A binder for this site on the XisI protein from Spirosoma faced two kinds of chemistry side by side: a patch of aromatic and aliphatic side chains, and a loop presenting polar side chains and backbone groups. Covering nonpolar surface is generally favorable, whereas polar groups that lose their water need new partners.

The target sequence was: MDTKITTYSAIVTQWLDEFVTRMNGGRSSEYELIADETHHHYQVIRTGWRKDVFEYNVVFHFQIKPTGKVWLLVNNTDILVTDDLIERGIPALDIVIGFLPEFMRSYSGFAVA

The starting design, an 86-residue minibinder, was: RRRIQVVRIELEPDVPVVYEFPLSGGRPVRVLLALTDGILYIVFGNKAYEFPVNVSGVELEFDEEARELTVRADGEEYVLELPRII

Predicted starting complex, target first:
Amino acid sequence: MDTKITTYSAIVTQWLDEFVTRMNGGRSSEYELIADETHHHYQVIRTGWRKDVFEYNVVFHFQIKPTGKVWLLVNNTDILVTDDLIERGIPALDIVIGFLPEFMRSYSGFAVA
Amino acid sequence: RRRIQVVRIELEPDVPVVYEFPLSGGRPVRVLLALTDGILYIVFGNKAYEFPVNVSGVELEFDEEARELTVRADGEEYVLELPRII
Repeated sequence: MDTKITTYSAIVTQWLDEFVTRMNGGRSSEYELIADETHHHYQVIRTGWRKDVFEYNVVFHFQIKPTGKVWLLVNNTDILVTDDLIERGIPALDIVIGFLPEFMRSYSGFAVA
Repeated sequence: RRRIQVVRIELEPDVPVVYEFPLSGGRPVRVLLALTDGILYIVFGNKAYEFPVNVSGVELEFDEEARELTVRADGEEYVLELPRII
């Protein structure tokens, strides 16, 4: 479990860091990775002003649970992040689509829990 | 021109359905539907929605240009949006 958590944490944080770098384009800091290595929560947030409106969004949120499973809690993009995680070595059965109601998860092609 | 696709789905209680709208380019857009205990569950755009209903028939209309799914059931209409990269 600890080895799985370490491996999956590295994959998730590297993917999120690459996304942040791409979105900021080397000149912005609107996108930021926030990581809690104690409970293994990994988020990308976006903050910024659009005219007179302050925008604050959680763009991605992953949690790696003690079982080693990677839970996708938030994906506020049209990116198929799960395909990328599978390519990088996280099996589909170690991924949970956490925003799905539990009774629907068996139909997702990913783990139920 | 504009690509608007419409489908009517009759749901059986506790039997989820996956419907895919083909797009002009890219992967199809998936909609998960389930009806249980008088609640219509819709999963679309990486979000789950719940609507109380007394019917089992649902009409889905997807407007590819607007990036919107219109859900019509039980005399009500709900418009759901696909997320954008911000």

All structures and outcomes here were computed, so every statement about binding is a prediction from a modelled interface, not a measurement. Each round edited the reference, meaning the best design so far, initially the starting design.

Round 1 tried Asn46Val in a binder loop, where the asparagine hydrogen-bonded to the backbone of target Asn75 and Thr77 and lay against Asn75 and Phe99. Predicted binding was weaker. The variant could not be placed reliably on the target, possibly because valine has no amide to make those bonds.

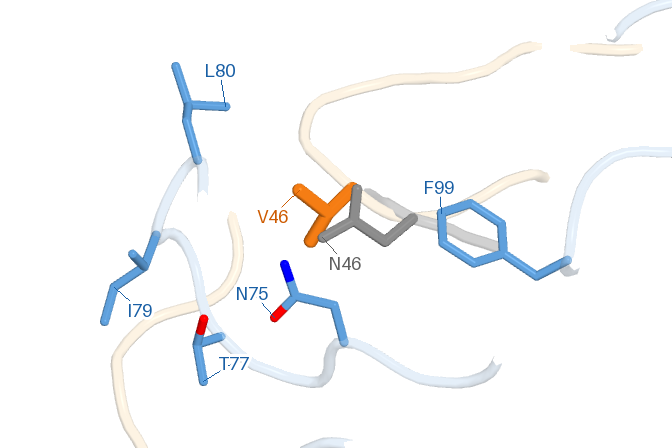
Asn46Val is shown with the old side chain in gray, the new one in orange and target residues, including Asn75, Thr77 and Phe99, in blue. In every panel, a dashed line is a polar contact in that particular model; the text counts only contacts that most of the models share.

Round 2 made Pro16Ala in another loop, whose proline rested on target Tyr107. The edit was predicted to be harmful. Alanine still met Tyr107, and binder Ile85 picked up target Thr77, but the smaller side chain probably buried less nonpolar surface.

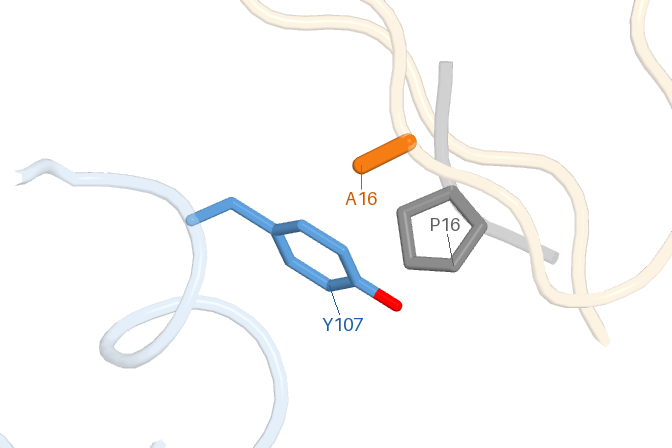
Pro16Ala is shown beside target Tyr107.

In round 3, Asn46Leu replaced the asparagine bonded to the backbone of target Asn75 and Thr77. This was predicted to destabilize the complex. No dependable bound arrangement emerged, which suggested that similar size could not substitute for polarity.

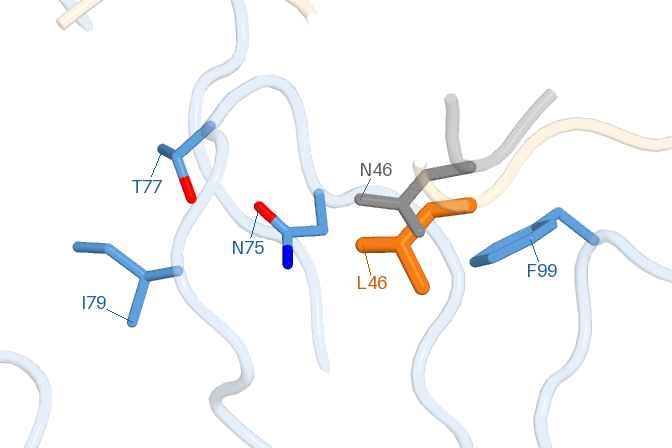
Asn46Leu appears with target Asn75, Thr77, Ile79 and Phe99.

Round 4 put Leu33Pro into the binder's third strand, where leucine only grazed target Met104. Predicted binding was about the same, and the edit was not kept. Proline made no lasting target contact, while binder Pro16 and Ala34 both reached Met104. Proline often disrupts strands, and the contacts did not clearly explain its tolerance here.

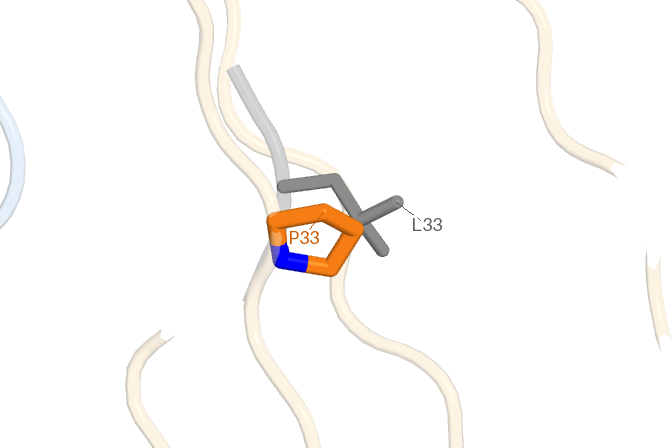
Leu33Pro is shown with no target residue near enough to draw.

Round 5 tested Asn46Tyr at the residue that touched target Asn75, Thr77 and Phe99. The result was weaker predicted binding. The binder's placement became uncertain; tyrosine can form hydrogen bonds, but its hydroxyl probably sat too far out to replace the amide.

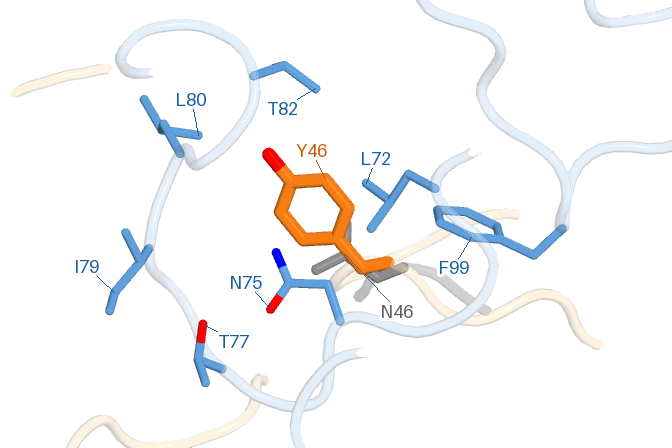
Asn46Tyr is drawn among target residues including Asn75, Thr77, Leu80 and Phe99.

Round 6 introduced Pro83Glu near the binder's C terminus, where the loop proline lay against target Asn76 and Thr77. It was predicted to be harmful, and the model gave no trustworthy arrangement of the partners. Losing the rigid ring, or bringing negative charge near target Asp78, may have been responsible.

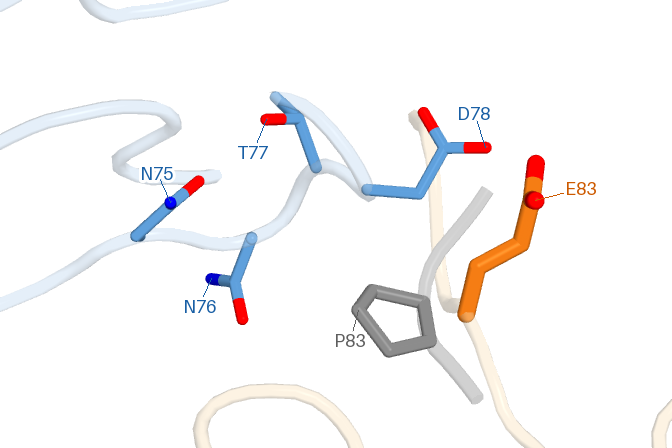
Pro83Glu is shown with target Asn75, Asn76, Thr77 and Asp78.

In round 7, Asn46Gly removed the side chain lying between target Phe99 and the backbone of Asn75 and Thr77. Predicted binding was much weaker. No reliable interface was modelled, plausibly because glycine gave up both packing and side-chain hydrogen bonds while loosening the loop.

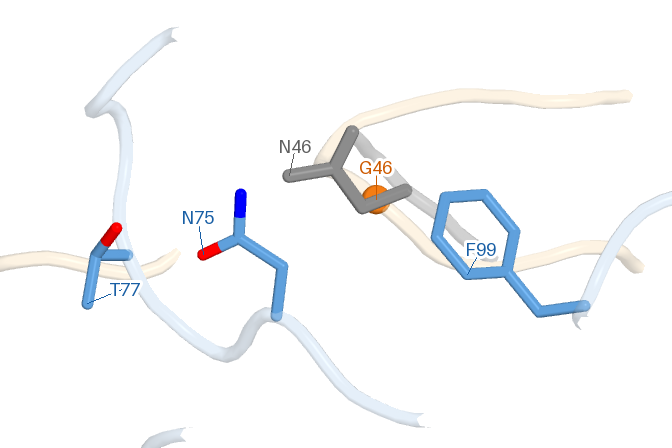
Asn46Gly appears beside target Asn75, Thr77 and Phe99.

Round 8 tried Pro16Val at the loop position resting on target Tyr107. Predicted binding was much stronger, and this design became the reference. Valine touched target Phe103 and Met104 as well as Tyr107. Its branched side chain probably covered this nonpolar helical surface more fully than proline or alanine could.

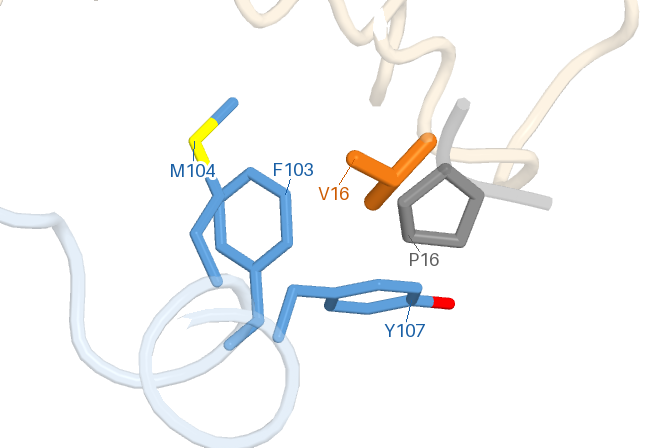
Pro16Val is shown with target Phe103, Met104 and Tyr107.

Round 9 added Leu32Tyr in the third strand, where leucine contacted target Met104. The edit was predicted to stabilize the complex greatly and joined Val16 in the reference. Tyrosine spanned target Leu100, Met104 and Tyr107, so its broad ring likely filled the patch better. Nearby, binder Val43 traded target Met104 for Phe99, and binder Ala48 lost target Pro101.

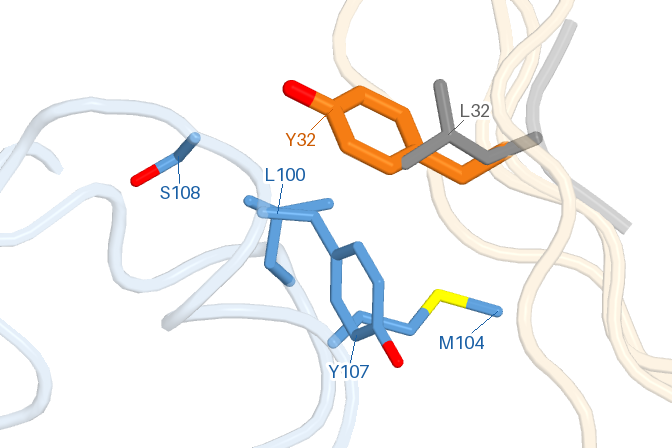
Leu32Tyr is drawn with target Leu100, Met104, Tyr107 and Ser108.

Round 10 made Ala48Leu in the fifth strand, where alanine now only brushed target Phe99. It was predicted to be harmless but no real improvement, so the reference stood. Leucine reached target Pro101, a contact perhaps too peripheral to matter.

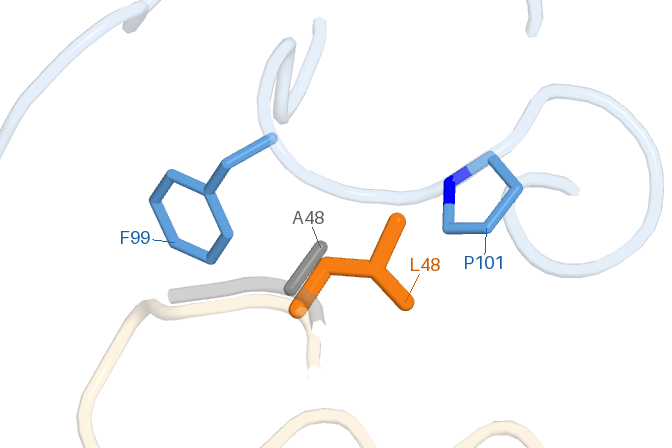
Ala48Leu appears beside target Phe99 and Pro101.

In round 11, Tyr41Phe took the hydroxyl off a fourth-strand ring that leaned on target Phe103. Predicted binding hardly changed, and tyrosine was retained. Phenylalanine kept the same contact, suggesting that the ring did the work.

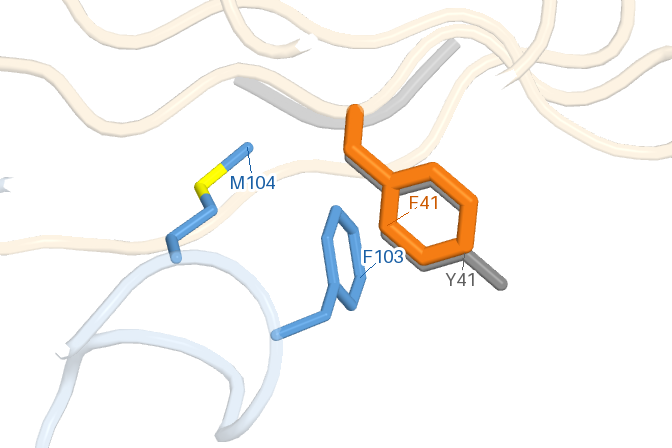
Tyr41Phe is shown with target Phe103 and Met104.

Round 12 tested Gly45Thr at a loop glycine that scarcely reached target Asn75. The edit was predicted to be very harmful. Threonine only skimmed target Phe99, although binder Arg30 gained a hydrogen bond to the backbone of target Ser108, binder Asn46 gained one to target Asn76, and binder Val43 regained target Met104. These gains did not explain the outcome; the loop may have needed a backbone shape that glycine adopts more easily.

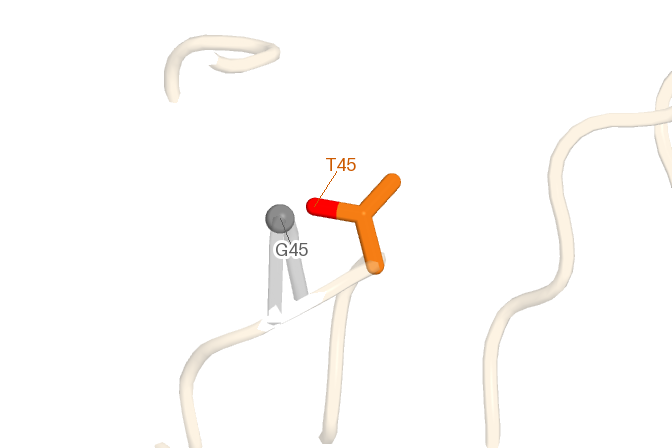
Gly45Thr is shown without target residues, none being close enough to draw.

Round 13 tried Asn46Ile. In this reference the asparagine bonded to the backbone of target Asn75 and nestled against Asn75 and Phe99. Much weaker binding was predicted. Isoleucine touched target Val74, Asn75 and Asn76 without the hydrogen bond. Binder Val43 gained contacts, but binder Tyr32 lost target Tyr107 and binder Pro83 lost target Thr77, hinting that the wider interface had shifted.

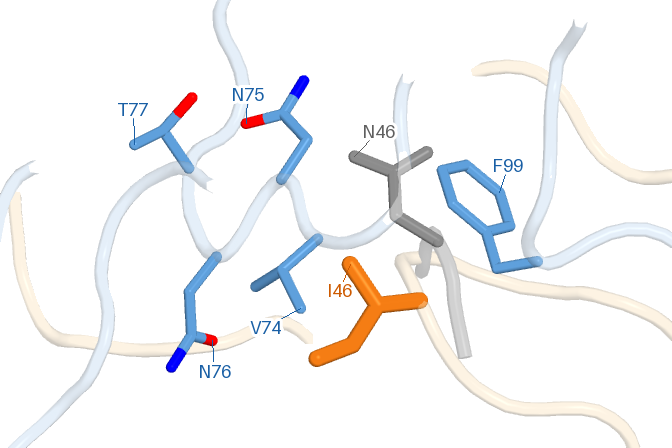
Asn46Ile appears with target Val74, Asn75, Asn76, Thr77 and Phe99.

Round 14 applied Pro83Glu to the updated reference, whose proline still sat on target Asn76 and Thr77. It was predicted to destabilize the complex severely. Glutamate made only glancing contact with Asn76, while binder Arg84 formed a salt bridge with target Asp78 and binder Ile85 met target Asn57. The tail seemed to have rearranged without making up for the proline's fit.

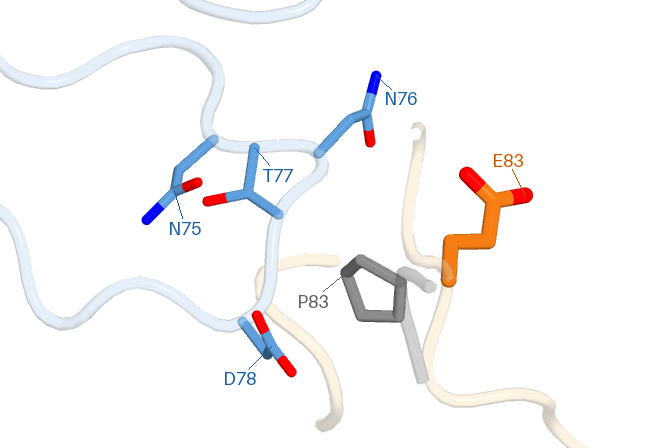
Pro83Glu is drawn alongside target Asn75 through Asp78.

In round 15, Tyr32Val shortened the side chain that spanned target Leu100, Met104 and Tyr107. Predicted binding became far weaker. Valine hardly reached Met104, binder Val16 lost target Phe103 and Met104, and binder Val43 moved from target Phe99 back to Met104. As with leucine, a smaller side chain apparently covered less of the patch, and the ring may also have helped seat its neighbors.

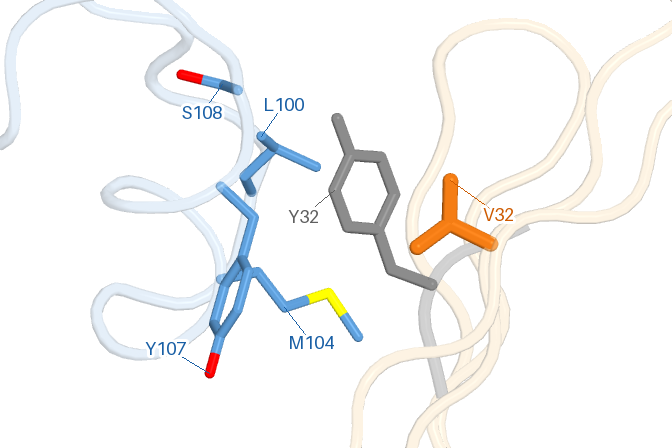
Tyr32Val is shown with target Leu100, Met104, Tyr107 and Ser108.

Round 16 made Asn46Pro where the asparagine held the backbone of target Asn75 and touched Phe99. This was predicted to be very harmful. Proline still lay against both residues, and new contacts appeared elsewhere, including a bond from binder Arg30 to the backbone of target Ser108. The bond to Asn75 was gone, however, a likely cause along with proline's constraint on the loop.

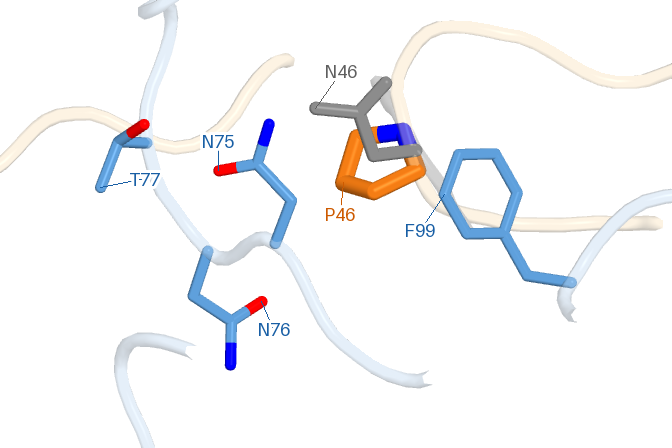
Asn46Pro appears beside target Asn75, Asn76, Thr77 and Phe99.

Round 17 tested Asn46Leu with Val16 and Tyr32 in place, again replacing the partner of target Asn75 and Phe99. Predicted binding was much weaker. The complex could not be modelled with confidence, suggesting that better packing elsewhere did not offset the missing amide.

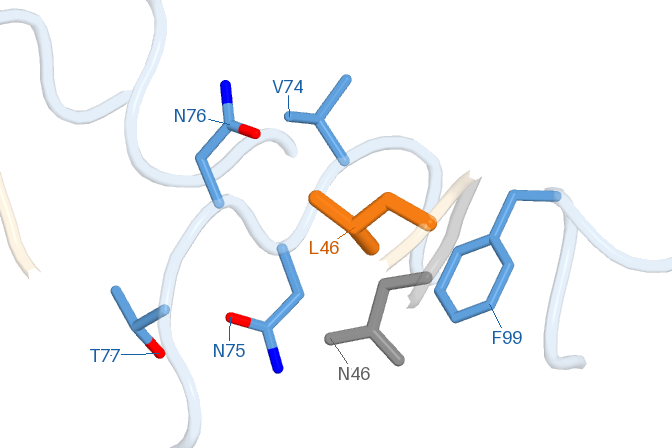
Asn46Leu is drawn with target Val74 through Thr77 and Phe99.

The best design overall was Pro16Val + Leu32Tyr, with a confidently modelled interface and much stronger predicted binding than the start. Its sequence was: RRRIQVVRIELEPDVVVVYEFPLSGGRPVRVYLALTDGILYIVFGNKAYEFPVNVSGVELEFDEEARELTVRADGEEYVLELPRII

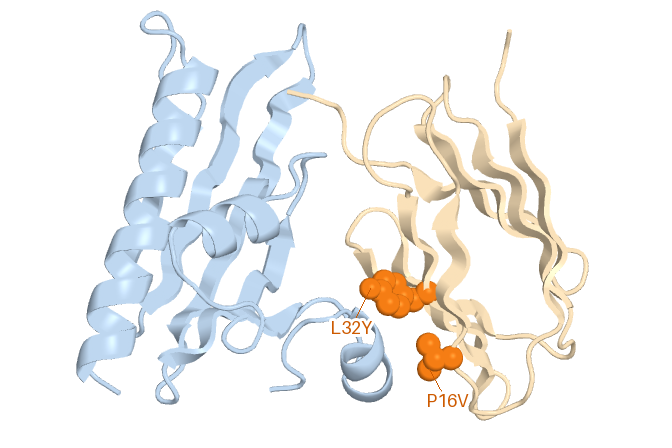
The whole final complex is shown with the target in pale blue, the binder in pale orange and the side chains from Pro16Val + Leu32Tyr as orange spheres.

The predictions favored a binder that covered target Leu100, Phe103, Met104 and Tyr107 with a branched nonpolar valine at position 16 and a large aromatic tyrosine at 32. At 41, either tyrosine or phenylalanine served against target Phe103. Binder Val18, Ala34 and Val43 added nonpolar contacts, and binder Arg27 and Arg67 formed salt bridges with target Asp83 and Asp78 respectively, though none of these was tested by an edit.

On the polar side, the predictions favored binder Asn46 bonding to the backbone of target Asn75, glycine just before it at 45, and binder Pro83 against target Asn76 and Thr77. They argued against shrinking positions 16 or 32, placing threonine at 45 or glutamate at 83, and exchanging the amide at 46 for a nonpolar, aromatic or absent side chain.